# Mutating a nanobody against a BON domain-containing protein

The target is a BON domain-containing protein from Pedobacter sp. PACM 27299.

Target sequence: MKTDEEIRKEVILAIQGEPILNQTELNVVVKDGIVTMMGTVNSSSKKFSAWRIAAGIQSVRAVELEIIVLPALNVNKGDDIKRFF

Starting nanobody, numbered sequentially rather than by an antibody scheme: QVQLQESGGGLVQAGGSLRLSCAVSGSFSSGDVVGWYRQAPGKQREFVASIIGPNFTNYRDSVKGRFTISRDNAKNTVYLQMNSLKPEDTAVYYCNALVPNRRRKNLFFNYWGQGTQVTVSS

The two are predicted to dock like this:
């Protein structure tokens, strides 16, 4: 049985193991099996990757995304994933 | 409240094809993210593919070009077409859905199916 702290550690370890997220500072809080992810990334692909990692952990009941995407001045208009975050 | 049921698994020879189905009880919406994960004995569950909206897809590198995820909103079903199967694709395949909360759109509830076994023999 996984506690909230065990879930948090598993999420953090999985993020650290993901190459595109290795230099990203994300905060993770877990309460009652709900994973809240906070921080800033420079692409929607990174936000999606962080979300996918948390969702893939079996004990996670829900994911709350508080990740802000701050791209450079150019916004990729073809990136449809932005419409879901 | 959301239930996922996988089907279409089985035994297939290397190089063969299978199509997995994930039936979702309730209605799909463009906000729902549906994906496939797989787990081989003694290994961690790993991401395979996901679909958001009509055609935003993402794949694990090792399956790109061989697997295709698609959805049929009229049937509330997501498919994983698996071609050029290899013995290393052998696993239990799980359907996963991330369903946004009606009031808090940044909160996504996580649902899993029971899994369907795919076995690829050499």
């Amino acid at each position: 049985m996984k506690t909230d702290e065990e879930i948090r550690k598993e999420v953090i370890l999985a993020i650290q193991g993901e190459p595109i997220l290795n230099q990203t500072e994300l905060n993770v809080v877990v309460k009652d099996g709900i994973v809240t992810m906070m921080g800033t990334v420079n692409s929607s692909s990174k936000k999606f990757s962080a979300w996918r990692i948390a969702a893939g952990i079996q004990s996670v009941r829900a994911v709350e995304l508080e990740i802000i995407v701050l791209p450079a001045l150019n916004v990729n208009k073809g990136d449809d994933i932005k419409r879901f975050f | 409240q959301v239930q996922l049921q996988e089907s279409g698994g089985g035994l297939v020879q290397a190089g063969g094809s299978l199509r997995l189905s994930c039936a979702v009880s309730g209605s799909f919406s463009s906000g729902d993210v549906v994906g496939w994960y797989r787990q081989a004995p003694g290994k961690q569950r790993e991401f395979v593919a996901s679909i958001i909206g009509p055609n935003f897809t993402n794949y694990r590198d090792s399956v790109k070009g061989r697997f295709t995820i698609s959805r049929d909103n009229a049937k509330n079903t997501v498919y994983l077409q698996m071609n050029s199967l290899k013995p290393e694709d052998t696993a239990v395949y799980y359907c996963n859905a991330l369903v946004p909360n009606r009031r808090r759109k940044n909160l996504f509830f996580n649902y899993w199916g029971q899994g369907t076994q795919v076995t690829v023999s050499s």

All structures and effects described here are computed predictions, unverified by experiment.

## S30T

In this binder, S30T is predicted to leave binding about the same. S30, in CDR1, only grazes target F84, and threonine makes no lasting contact. The parent sequence keeps serine.

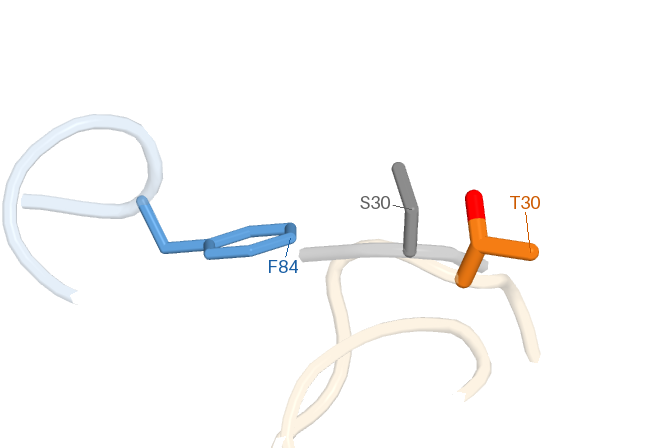
S30T near target F84, with the old side chain gray, the new one orange and target residues blue. Here and below, any dashes link polar atoms that lie close in one sampled model; the description keeps to bonds found in a majority of the models.

## F56L, L98Y and N110L

Together, these mutations are predicted to be strongly detrimental. In CDR2, L56 touches target D80 and F84 as well as I81, while in CDR3, Y98 keeps leucine's contacts with target W51 and A55. L110 trades asparagine's hydrogen bonds to the backbone of target A55 and V60 for packing. Losing those bonds may be costly, but no single mutation can be blamed.

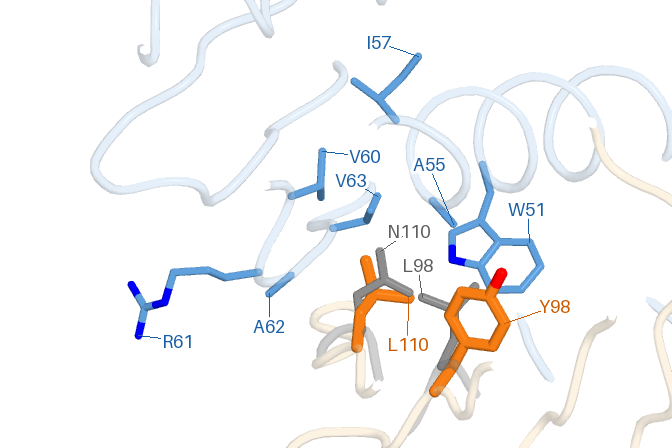
N110L and L98Y with target W51, A55, V60 and R61.

## N106Y

With N106Y, the binder likely ranks below the parent sequence. The N106 side chain, in CDR3, hydrogen-bonds to target E66 and the backbone of L65. Tyrosine keeps only the bond between backbones, and its packing against L65 apparently does not make up the difference.

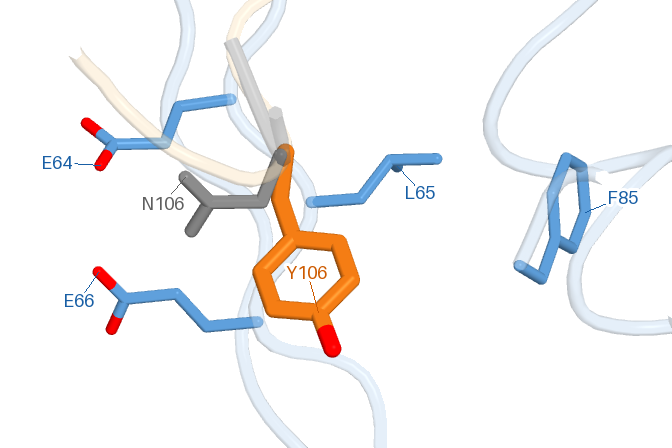
N106Y with target E64, L65 and E66.

## S50W

The S50W mutant has higher predicted affinity than the parent sequence. S50, in CDR2, scarcely reaches target F48, whereas tryptophan lies against W51 and R52 on the same helix. The broad ring probably fills unused space, outweighing the loss of binder N58's contact with F48. This mutant becomes the parent sequence.

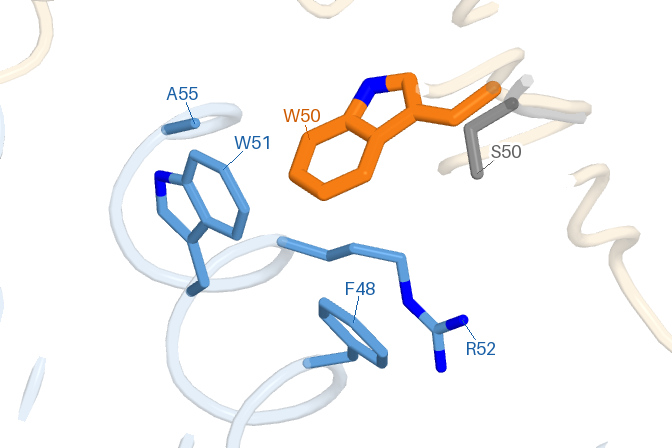
S50W with target F48, W51, R52 and A55.

## F56Y, F108L and F109L

This mutant is likely a much poorer binder than the parent sequence. Position 56 shifts from target F48 to D80. In CDR3, L108 keeps phenylalanine's contacts with target W51 and L65 and adds F84, but L109 largely withdraws from A62, which binder L107 now touches. Binder N106 also loses a hydrogen bond to L65. Removing two neighboring rings may loosen the loop.

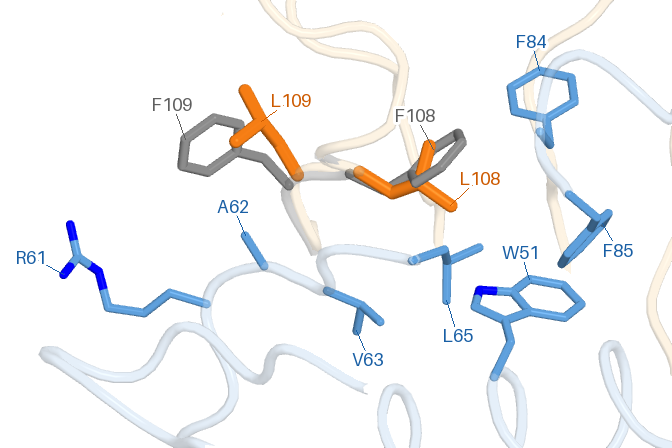
F108L and F109L with target W51, A62, L65 and F84.

## I52Y, F56Y and F108V

Judged against the parent sequence, these mutations greatly diminish predicted binding. Binder I52 and F56 previously rest on target F48, and F108 on W51 and L65. The mutant cannot be placed reliably on the target, so contacts offer no explanation.

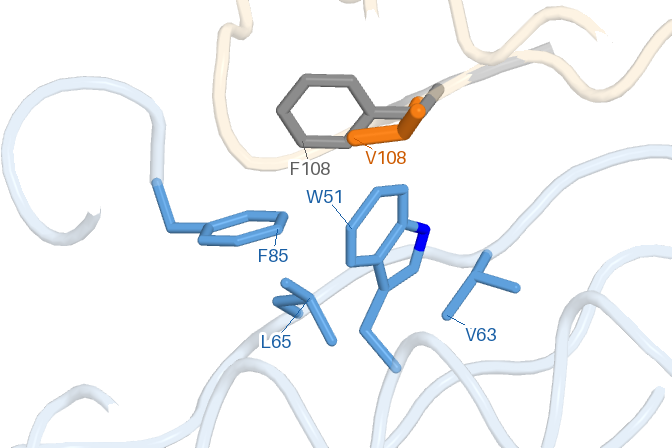
F108V with target W51, V63 and L65.

## N106D

In this binder, N106D sharply reduces predicted binding. Aspartate preserves the backbone pairing with target L65 but, lacking an amide NH2, loses the side-chain bonds to L65 and E66. It also brings negative charge near target E64 and E66, which may explain the large penalty. New contacts from binder I52 and N58 do not compensate.

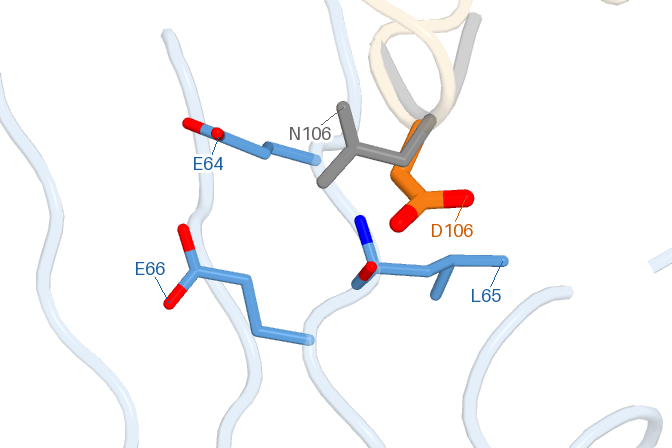
N106D with target E64, L65 and E66.

## V33W

V33W is predicted to be highly detrimental. Both valine and tryptophan at this CDR1 position lie against target W51, so the contacts alone do not explain the drop. One possibility is crowding, since binder W50 and L98 already touch the same ring.

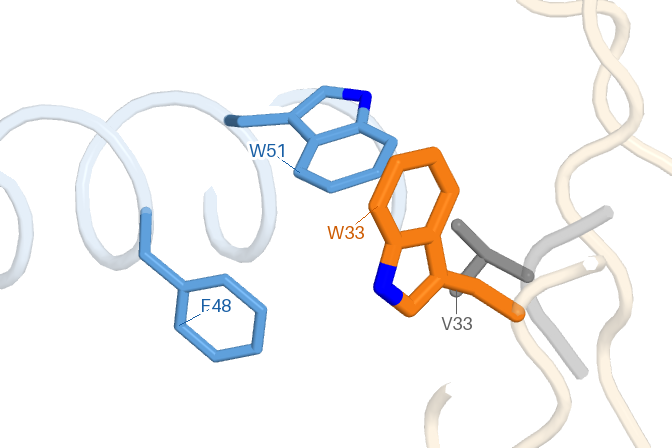
V33W with target F48 and W51.

## S30D and F108W

With S30D and F108W, the binder likely ranks above the parent sequence. Position 30 still has no stable target contact. W108 keeps the packing on target W51 and L65 and the backbone bond to V63, and extends to F85. Binder I52 gains target W51, and N58 regains F48. The larger ring is a plausible cause, although the mutations are not tested separately. Both are carried forward.

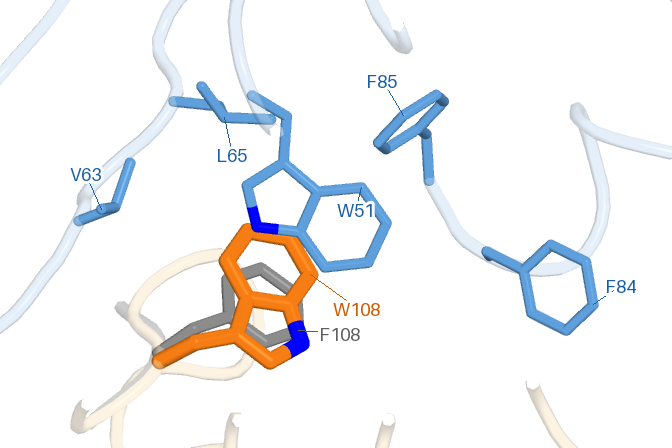
F108W with target W51, V63, L65 and F85.

## V33T, W50S and W108F

This mutant has far lower predicted affinity than the parent sequence. T33 still touches target W51. Returning to S50 gives up tryptophan's packing across target F48, W51, R52 and A55, and F108 no longer reaches F85. Binder I52 loses W51, and N58 loses a hydrogen bond to R52. The result fits the earlier gain from W50, though all three mutations may contribute.

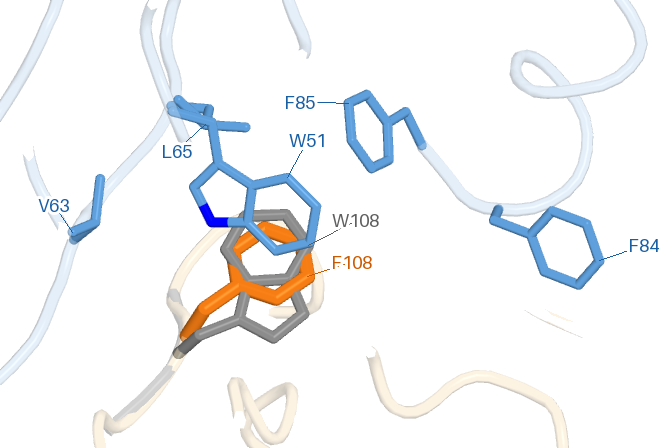
W108F with target W51, L65 and F85.

## F109Y

The F109Y mutant is likely on par with the parent sequence. Either ring rests on target A62, and the added hydroxyl finds no partner on the target. Phenylalanine stays.

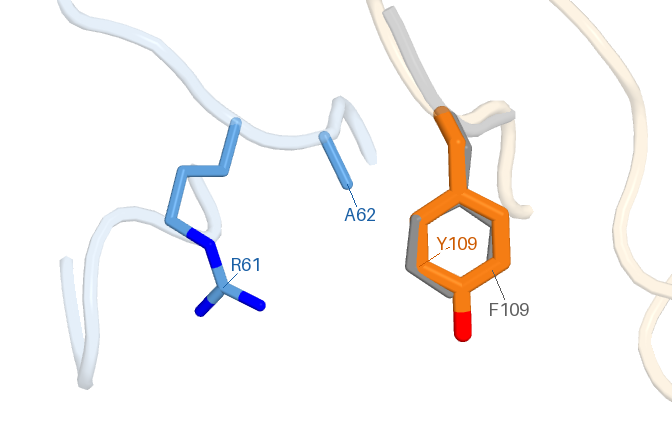
F109Y with target R61 and A62.

## F56W, R104K and N110I

Judged against the parent sequence, these mutations improve predicted binding. W56 keeps phenylalanine's contacts with target I81 and F84, adds F48, and hydrogen-bonds to D80, which a phenyl ring cannot do. In CDR3, K104 preserves arginine's salt bridge with target E64.

I110 gives up asparagine's side-chain hydrogen bonds and packs against target A55 and A62, keeping the backbone bond to R61. Binder N96 now bonds to the backbone of A55, perhaps replacing a lost interaction. Asparagine is therefore dispensable at 110 in this combination. The credit cannot be divided, and all three mutations enter the parent sequence.

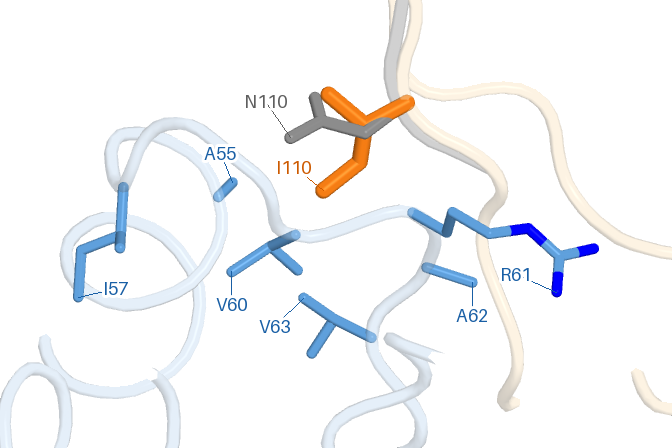
N110I with target A55, V60, R61 and A62.

## I52L and W108Q

In this binder, I52L and W108Q greatly reduce predicted binding. Leucine retains target F84 but loses isoleucine's contacts with F48 and W51. Q108 packs against and hydrogen-bonds to target W51 but leaves L65, and binder N58 loses its bond to R52. The new polar contact seems a poor exchange for hydrophobic packing.

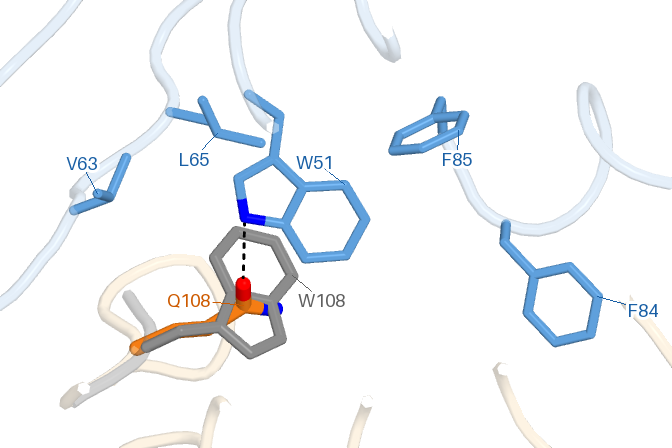
W108Q with target W51, V63 and L65.

## W56Q and W108F

This pair is predicted to be detrimental to binding. Q56 merely touches target D80, giving up the hydrogen bond and the packing on F48, I81 and F84. F108 has the same partners as W108 in this parent sequence. Binder I52 also loses target W51, and N96 its bond to A55. The direct losses point toward position 56 without isolating it.

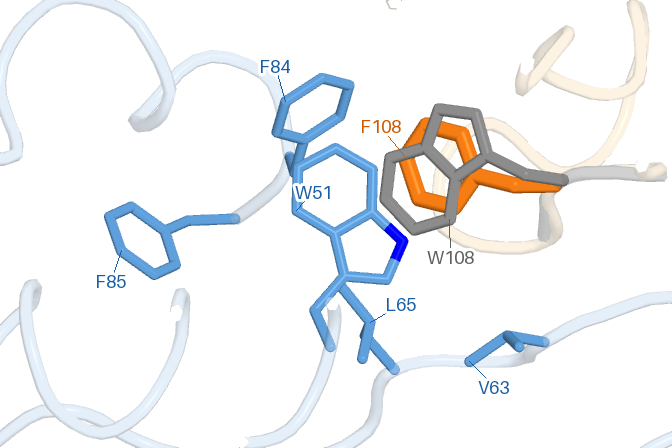
W108F with target W51, V63 and L65.

## W50M and W108M

With these mutations, the binder likely ranks far below the parent sequence. M50 keeps target F48 and W51 but loses R52 and A55, while M108 keeps W51 but loses L65. Binder I52 and N58 lose contacts with F48 and R52, respectively. Methionine is hydrophobic, but probably too slender to cover the same surface as tryptophan.

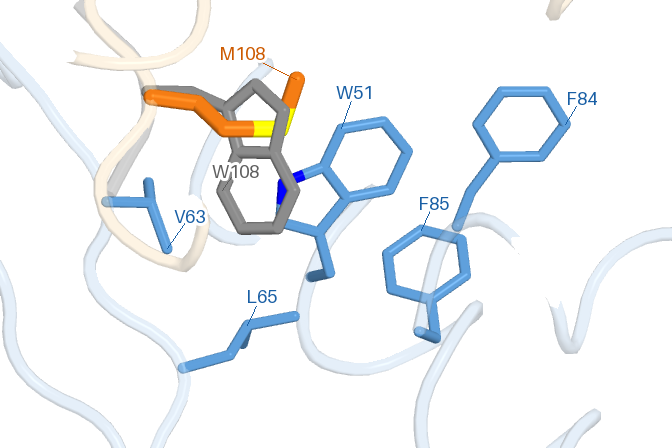
W108M with target W51, V63 and L65.

## N106P and I110F

This mutant has far lower predicted affinity than the parent sequence, and its position on the target is uncertain. Proline has neither a backbone NH nor a side-chain amide, so it may disrupt the pairing with target L65. Phenylalanine may be too bulky for isoleucine's place beside target A55 and A62. Neither explanation can be checked from contacts.

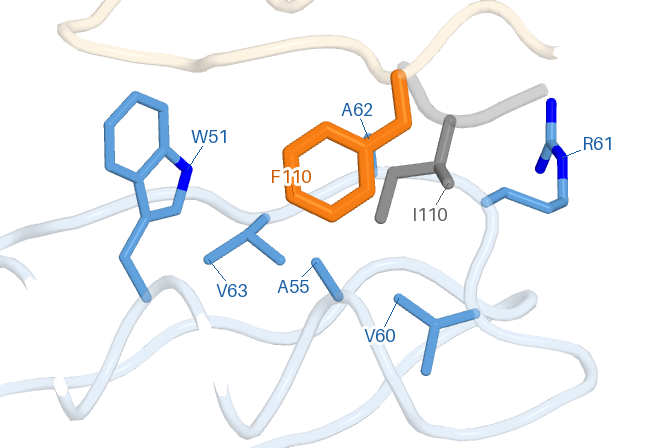
I110F with target A55, R61 and A62.

## The final sequence

The best design carries S30D, S50W, F56W, R104K, F108W and N110I. It is predicted to bind far better than the starting nanobody, with a confidently modelled interface.

Final sequence: QVQLQESGGGLVQAGGSLRLSCAVSGSFSDGDVVGWYRQAPGKQREFVAWIIGPNWTNYRDSVKGRFTISRDNAKNTVYLQMNSLKPEDTAVYYCNALVPNRRKKNLWFIYWGQGTQVTVSS

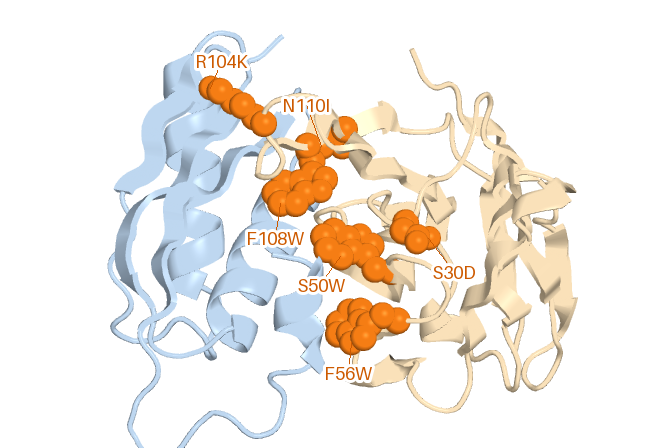
The final complex, with the target pale blue, the binder pale orange and the side chains that differ from the start as orange spheres.

## What this target wants from a binder

The predictions favor broad hydrophobic coverage of the target helix bearing F48, W51 and A55. Tryptophan at binder position 50 has the clearest support. The best design also uses W108 to bridge target W51 and L65, and W56 to cover F48, I81 and F84 while bonding to D80, although both arrive alongside other mutations. Aliphatic V33, I52 and L98 complete the packing around target W51, and framework Y37, F47 and W112 meet target R52 and G56.

Along the target strand from A62 to L65, the predictions favor a CDR3 that pairs through its backbone at positions 106, 108 and 110. They support asparagine at 106, a positive charge at 104 facing target E64, and phenylalanine or tyrosine at 109. Isoleucine is accommodated at 110, while position 30 makes little contact.

The predictions disfavor tryptophan at 33 and tyrosine or, especially, aspartate at 106. They also disfavor combinations that replace the tryptophans at 50, 56 or 108 with smaller side chains. Added bulk appears useful where it reaches more target surface while leaving the strand's hydrogen bonding intact.